Researcher: The target is a BlaI/MecI/CopY family transcriptional regulator from Planctomycetota, possibly just one domain of it: MADQLPTERELELLKVLWGRGEATVRDVCAEMNEAGASLAYTTVLTLLQIMEEKGLVTHRQVGRAYVYAATRERDRTFRQLARGFLGRVFDGSLEEYVRGVLDAQPISVAQLDRLAEMVDAKRREAQRQDTEPPQHPRGG

The starting design is an 80-residue minibinder: GPELRRRFFRAAIALAERLGNPEAAEEARRLLENGDDDSFAGFEAVFNRINGGDFADADFDDEEDLEELARDLEEILRDQ

A model of the two together, with the target as the first chain:
Amino acid sequence: MADQLPTERELELLKVLWGRGEATVRDVCAEMNEAGASLAYTTVLTLLQIMEEKGLVTHRQVGRAYVYAATRERDRTFRQLARGFLGRVFDGSLEEYVRGVLDAQPISVAQLDRLAEMVDAKRREAQRQDTEPPQHPRGG
Amino acid sequence: GPELRRRFFRAAIALAERLGNPEAAEEARRLLENGDDDSFAGFEAVFNRINGGDFADADFDDEEDLEELARDLEEILRDQ
């Protein structure tokens, strides 16, 4: 209940809050509209109120204004979104998820090289954490 | 117009209920039933009660802005 995921519009607002650290409703509205969203002030305030009820943001009062900030860091939110998508759509299969992403759009060799480096870095991390166990580890 | 006013107050009622503010929802219902068909009087006060914040920048006198806002609010509530 408390760990609800953001909608697409709510994620756009979270991106503003993460980039600024915190923002008034007016600041969020201005940045959203500069990016082309064309949202009324009351619409942005309504979104932030719903997001607070969902546990995605919190506010404090500064003078007459409410200042909002995200309750979680960007990376944590992205991991939750990725985990939810992986579980819901791909039944937890990382290989099928990655295959789906690679097949969905053209990918340049340069992008593939960067992805390979990310995979290699993760592989090296996993190898450093592996110590030679006294028995066979419990396999996946 | 009277149709826009009803859309607005219905959206305000739904928003108040979504946010757990039944007193604001009831006040919005009373204003919808008893208010002037051509007036948004009272809507600002209800919306301020729902939001608990500064509402001064909203333009409740501009029907075109109110129509856009009503549409936005309905879409937000639908997407939840």
């Amino acid at each position: 209940m408390a760990d609800q995921l953001p909608t697409e519009r709510e994620l756009e607002l979270l991106k503003v809050l993460w980039g600024r650290g915190e923002a008034t409703v007016r600041d969020v509205c201005a940045e959203m509209n500069e990016a082309g969203a064309s949202l009324a002030y009351t619409t942005v305030l309504t979104l932030l109120q719903i997001m607070e009820e969902k546990g995605l943001v919190t506010h404090r009062q500064v003078g007459r204004a409410y200042v909002y900030a995200a309750t979680r860091e960007r990376d944590r939110t992205f991991r939750q979104l990725a985990r939810g998508f992986l579980g819901r759509v791909f039944d937890g299969s990382l290989e099928e998820y990655v295959r789906g992403v690679l097949d969905a759009q053209p990918i340049s060799v340069a992008q593939l090289d960067r992805l390979a480096e990310m995979v290699d870095a993760k592989r090296r991390e996993a190898q450093r954490q592996d110590t030679e166990p006294p028995q066979h580890p419990r396999g996946g | 117009g009277p149709e826009l006013r009803r859309r607005f107050f219905r959206a305000a009622i739904a928003l108040a209920e979504r946010l757990g503010n039944p007193e604001a929802a009831e006040e919005a219902r009373r204003l919808l039933e008893n208010g002037d068909d051509d007036s948004f009087a009272g809507f600002e006060a209800v919306f301020n009660r729902i939001n608990g914040g500064d509402f001064a920048d909203a333009d409740f006198d501009d029907e075109e802005d109110l129509e856009e806002l009503a549409r936005d609010l309905e879409e937000i509530l639908r997407d939840q």

Where do they meet?

Modeller: Mainly along the target helix running from Tyr41 to Lys54. The binder's helices 1, 3 and 5 lie against its threonines, Thr42, Thr43 and Thr46, and the nonpolar Leu45, Leu47 and Ile50. All structures and binding changes here are computed predictions, not laboratory measurements. Each trial is compared with the parent sequence, the best design up to that point.

Researcher: The first trial is L15M+D54G. Leu15, in binder helix 1, rests on the target's Thr46 and Ile50, while Asp54, in a loop, grazes its Arg26 and Tyr41. What happens?

Modeller: Predicted affinity decreases, and no reliable binding pose emerges. Methionine and glycine both add flexibility, which may loosen the fit, but their effects can't be separated.

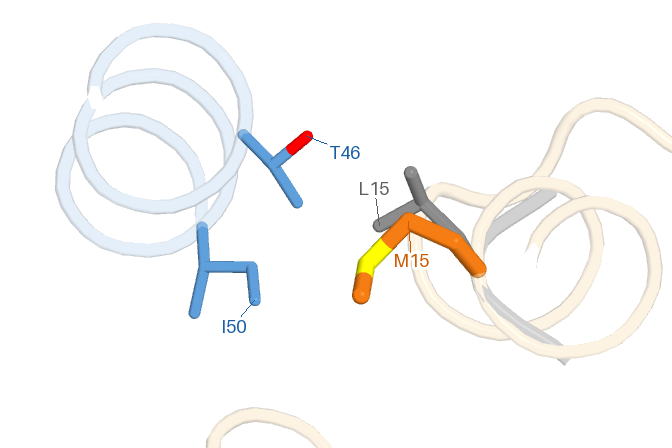
L15M beside target Thr46 and Ile50, with the old side chain gray, the new one orange and target residues blue. These views use one predicted model apiece and draw its polar contacts as dashes; some don't hold up in repeat predictions, and the text doesn't count them.

Researcher: What about L19M+L77Y? Leu19, in helix 1, lies against target Gln49 and Ile50. Leu77, in helix 5, has no consistent target contact.

Modeller: The pair comes out behind in the prediction, with placement uncertain. Methionine might fit less snugly, or the bulky tyrosine might disturb the binder's own packing.

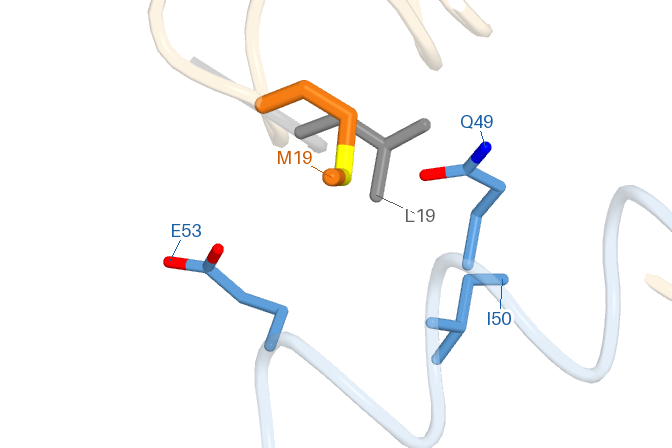
L19M with target Gln49, Ile50 and Glu53.

Researcher: And D54E, lengthening the loop residue that skims target Arg26 and Tyr41?

Modeller: Predicted affinity is about the same, so the parent sequence stays. Glu54 hydrogen-bonds to the target's Tyr41 and touches its Leu45 and Tyr66. Ordering a longer side chain may cost as much as those contacts return.

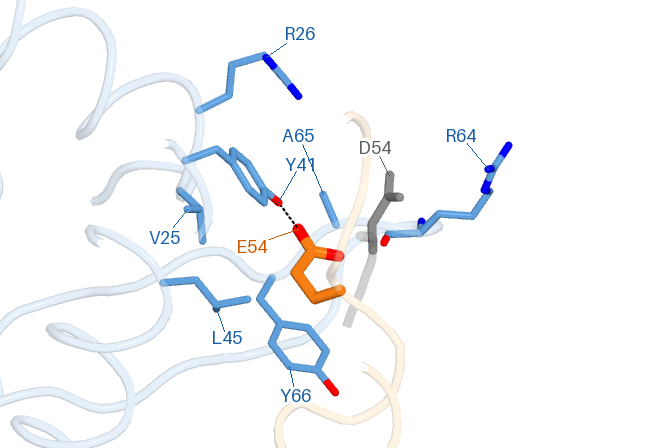
D54E near target Arg26, Tyr41, Leu45 and Tyr66.

Researcher: G52W changes a glycine in the same loop, one with no regular target contact. How does it fare?

Modeller: The modelled interface deteriorates, and the pose is unreliable. Lost contacts don't explain it. The loop may need a backbone shape that glycine allows, or lack room for tryptophan.

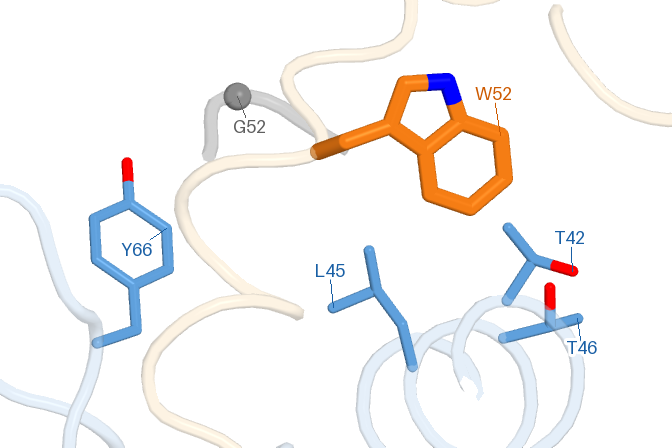
G52W near target Thr42, Leu45, Thr46 and Tyr66.

Researcher: What does L15A do to the leucine on target Thr46 and Ile50?

Modeller: It is predicted to impair binding, leaving no dependable pose. Alanine's methyl group is probably too short to cover that patch and shield it from water.

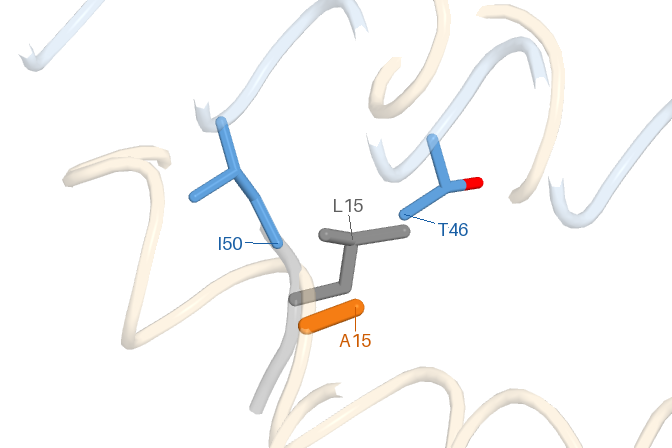
L15A opposite target Thr46 and Ile50.

Researcher: L19E puts an acid in place of the leucine against target Gln49 and Ile50. The result?

Modeller: Predicted affinity is lower, and the binder has no clear placement. A carboxylate is a poor partner for Ile50, and the target's nearby Glu53 may repel it.

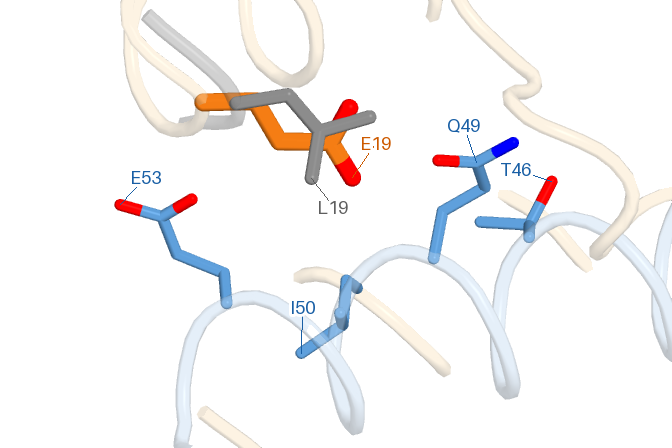
L19E with target Gln49, Ile50 and Glu53.

Researcher: Take E27L+F47D. Glu27, in helix 2, has no stable target contact, and Phe47, in helix 3, leans on target Thr42.

Modeller: This variant comes out behind in the prediction, without a trustworthy pose. Swapping an interface ring for a charge is the likelier cause, since burying aspartate is costly, but E27L could contribute.

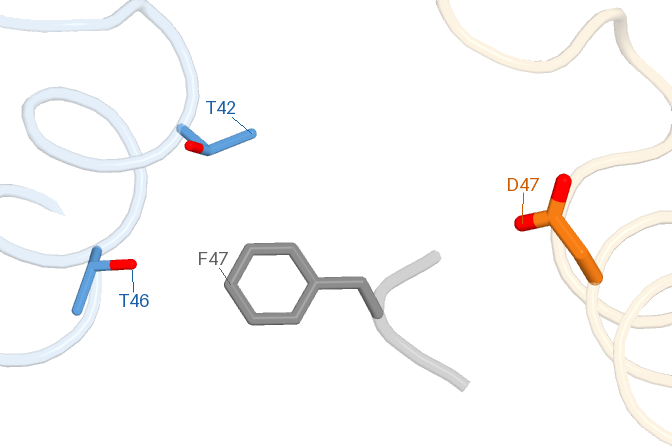
F47D near target Thr42 and Thr46.

Researcher: What of G53V? This loop glycine makes no lasting contact with the target.

Modeller: The prediction is essentially level, and the edit isn't kept. Val53 reaches the target's Tyr66, so there seems to be room here, but that peripheral contact apparently adds little.

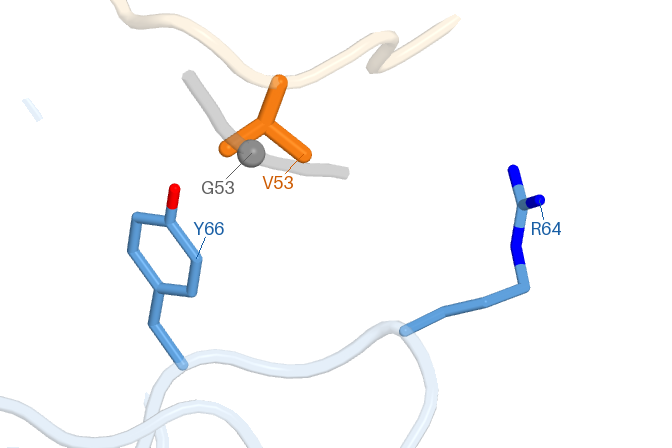
G53V beside target Arg64 and Tyr66.

Researcher: I76S replaces the helix 5 isoleucine that sits on target Leu47. What follows?

Modeller: Predicted affinity decreases, and the pose becomes uncertain. Small, polar serine probably can't replace the hydrophobic packing between two branched side chains.

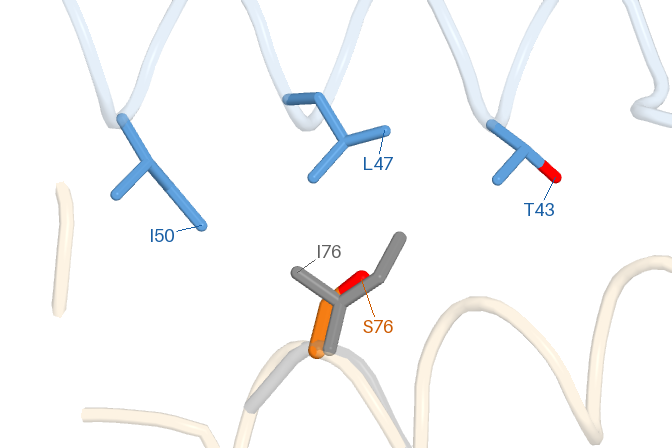
I76S with target Thr43, Leu47 and Ile50.

Researcher: Now D54P+D72A. Asp54 brushes target Arg26 and Tyr41, and Asp72, in helix 5, both touches and hydrogen-bonds to target Thr43.

Modeller: Together they are predicted to impair binding, with no convincing pose. Alanine can't make that side-chain hydrogen bond, and proline restricts the loop backbone. Either could be responsible.

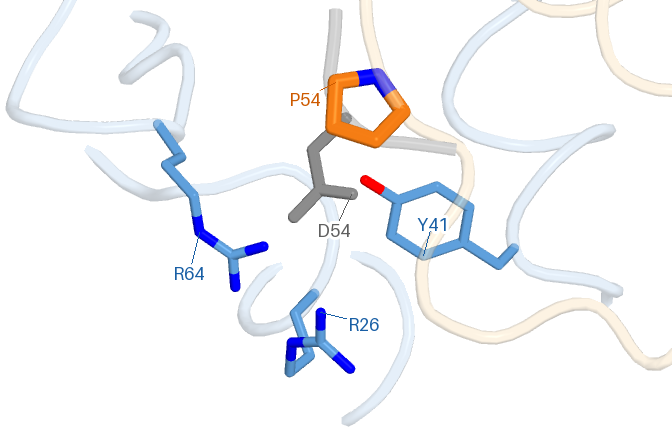
D54P near target Arg26, Tyr41 and Arg64.

Researcher: How about L77E alone, at the helix 5 leucine with no consistent target contact?

Modeller: Predicted affinity is lower, and no firm pose appears. The contacts offer no explanation. Leu77 may help hold the binder's helices together, a job that would suit glutamate poorly.

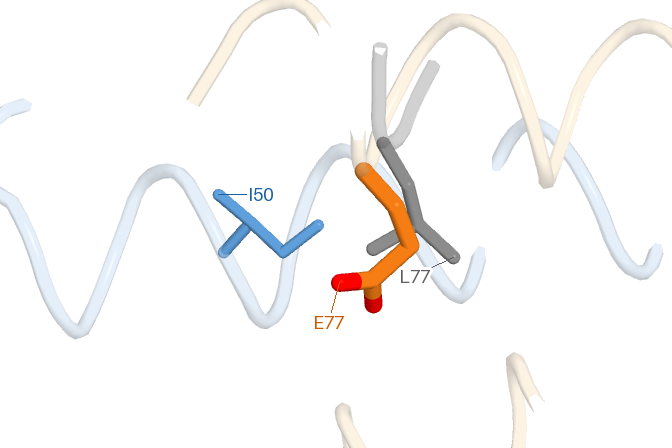
L77E near target Ile50.

Researcher: L69N changes another helix 5 leucine, this one against target Thr42. What does the prediction say?

Modeller: The modelled interface deteriorates, leaving the placement in doubt. Threonine has a methyl group as well as a hydroxyl, and leucine probably covers it better than a polar amide does. Asparagine also tends to weaken helices.

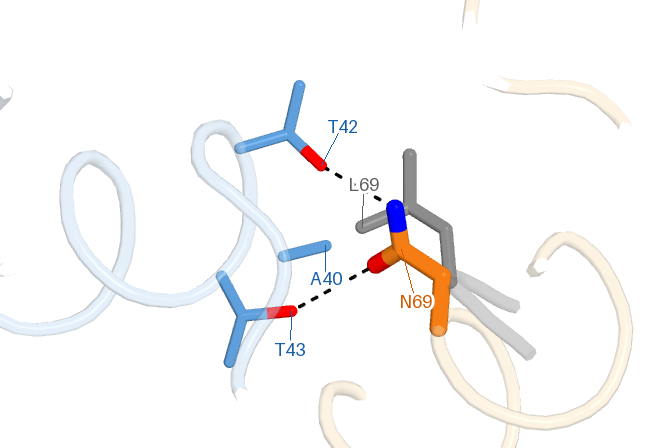
L69N with target Ala40, Thr42 and Thr43.

Researcher: And F55W, enlarging the loop phenylalanine that also rests on target Thr42?

Modeller: Predicted affinity hardly moves, so Phe55 stays. Tryptophan keeps the Thr42 contact and adds target Leu45, but binder Phe47 leaves Thr42, and binder Asn51 loses its backbone hydrogen bond to target Gln49. The gains and losses may cancel.

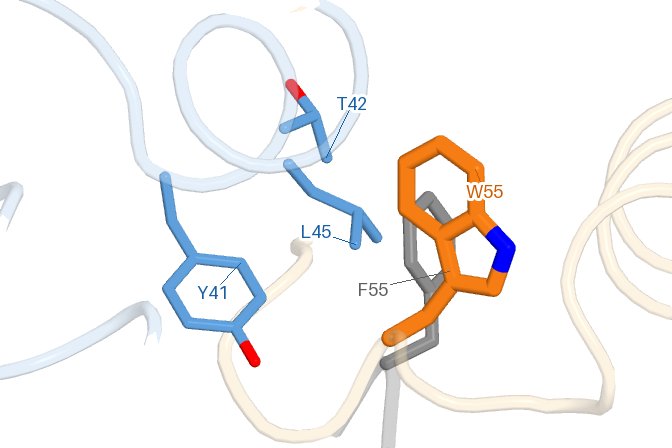
F55W beside target Tyr41, Thr42 and Leu45.

Researcher: L15I swaps the leucine on target Thr46 and Ile50 for its isomer. Does that matter?

Modeller: Predicted affinity increases, and this becomes the parent sequence. Ile15 packs against Thr46 but no longer Ile50, so extra contacts aren't the explanation. Branching closer to the backbone may give a better fit while keeping the hydrophobic bulk that alanine lacks.

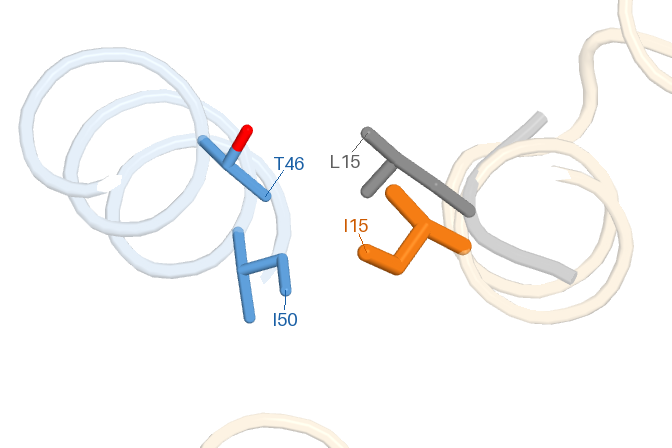
L15I opposite target Thr46 and Ile50.

Researcher: Then I15Q, replacing that isoleucine on target Thr46?

Modeller: It comes out far behind in the prediction, with no reliable pose. Glutamine is long enough but flexible and polar. Taken with alanine, this suggests the position needs both bulk and nonpolar character.

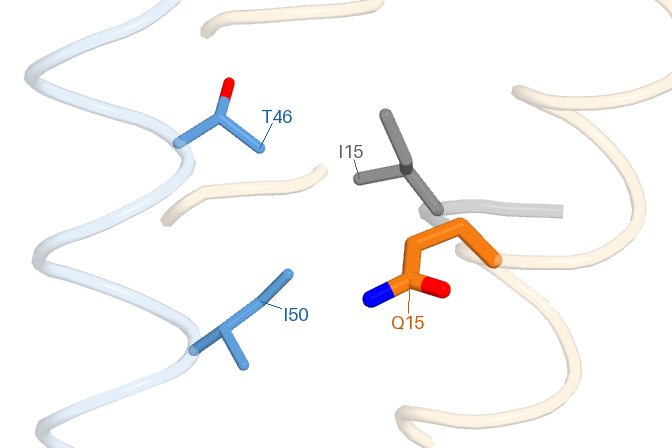
I15Q opposite target Thr46 and Ile50.

Researcher: E68R reverses a charge in helix 5, where Glu68 hydrogen-bonds to Ser38 in a target loop. What comes of it?

Modeller: The modelled interface improves, and Arg68 joins Ile15 in the parent sequence. The hydrogen bond goes, and arginine only brushes the target's Ser38, Leu39 and Ala40, so contacts explain little. It may ease repulsion within this very acidic part of the binder.

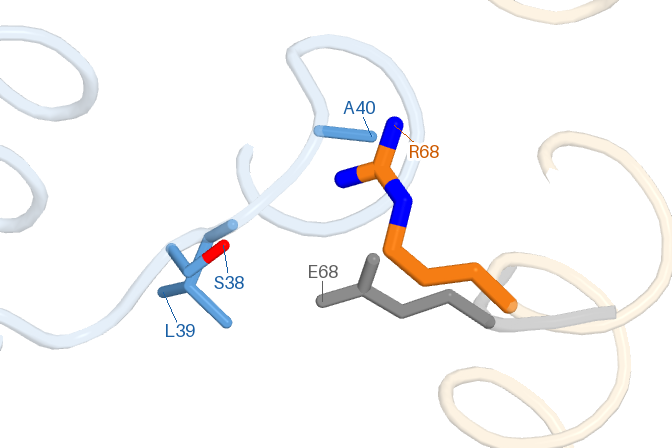
E68R beside target Ser38, Leu39 and Ala40.

Researcher: Consider A56G+D72L. Ala56, in a loop, lightly touches target Tyr41, and Asp72 has its hydrogen bond to target Thr43.

Modeller: Predicted affinity is much lower, and the pose is unresolved. Leucine offers no partner for the threonine hydroxyl, and glycine may slacken the loop, though this trial can't apportion the blame.

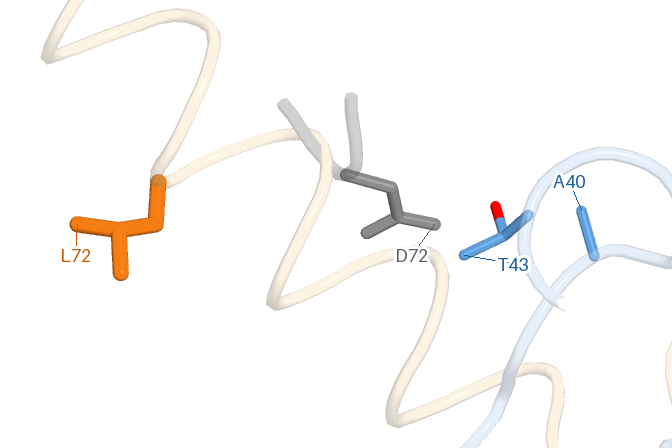
D72L with target Ala40 and Thr43.

Researcher: And A56D+D72Q, changing the same residues, the alanine by target Tyr41 and the aspartate on target Thr43?

Modeller: This pair is predicted to improve binding and is carried forward. Asp56 forms a salt bridge with target Arg26 and packs against Tyr41. Gln72 keeps the packing and hydrogen bond with Thr43, touches target Leu39, and hydrogen-bonds to the backbone of Ser38 and Ala40. Its amide is longer than aspartate and can donate as well as accept hydrogen bonds, which plausibly suits an exposed loop backbone.

Elsewhere, binder Asp59 and Arg68 settle against target Tyr41 and Ala40 respectively, while binder Gln80 loses a hydrogen bond to target Lys54. Neither edit is tested alone, so the credit belongs to the pair.

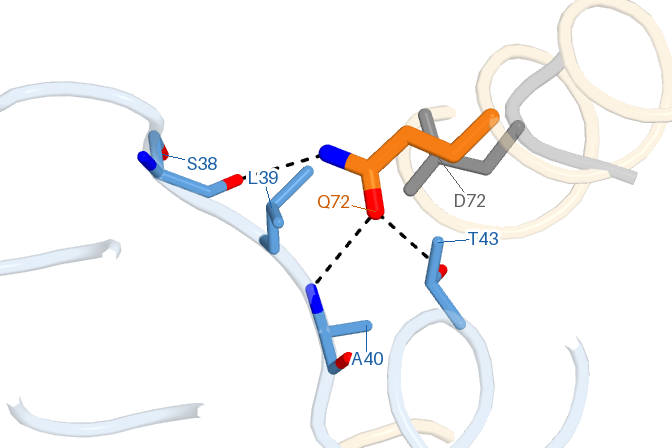
D72Q with target Ser38, Leu39, Ala40 and Thr43.

Researcher: Which design is best overall?

Modeller: The one carrying L15I+A56D+E68R+D72Q. It comes out far ahead of the start in the prediction, with a confidently modelled interface: GPELRRRFFRAAIAIAERLGNPEAAEEARRLLENGDDDSFAGFEAVFNRINGGDFDDADFDDEEDLERLARQLEEILRDQ

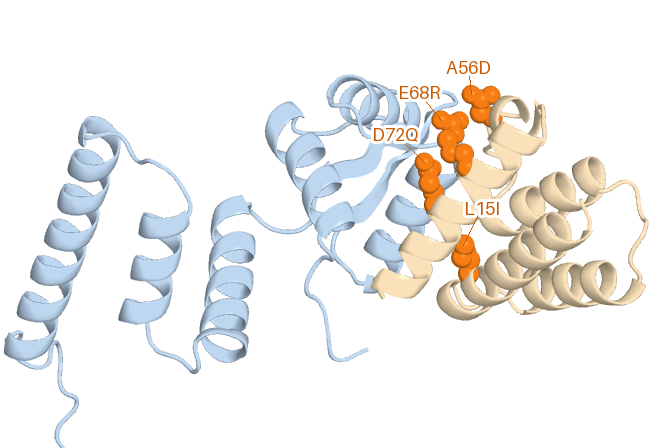
The whole final complex, with the target pale blue, the binder pale orange and side chains that differ from the start as orange spheres.

Researcher: So what does this target want from a binder?

Modeller: The predictions favor nonpolar cover along the target helix. Binder Ile15 and Leu73 meet Thr46, Leu19 meets Gln49 and Ile50, Phe47 and Leu69 meet Thr42, and Ile76 meets Thr46 and Leu47. Shape appears to count too, with isoleucine preferred to leucine at position 15.

Around that patch, they favor matched polar groups. Binder Asp56 faces target Arg26, together with Gln72 bridging Thr43 and the preceding loop, and arginine does better than glutamate at binder position 68. The final model also has binder Asp54 hydrogen-bonding to target Tyr41, Asp59 to Thr42 and Gln80 to Glu10, plus a salt bridge from binder Arg18 to target Glu53.

They disfavor small or polar replacements at binder positions 15, 69 and 76, an acid at 19 or 77, and tryptophan at 52. An acid at 47 and a nonpolar residue at 72 also look risky, though both appear only in paired edits. Extra contacts from larger residues at 53, 54 or 55 bring no predicted gain on their own.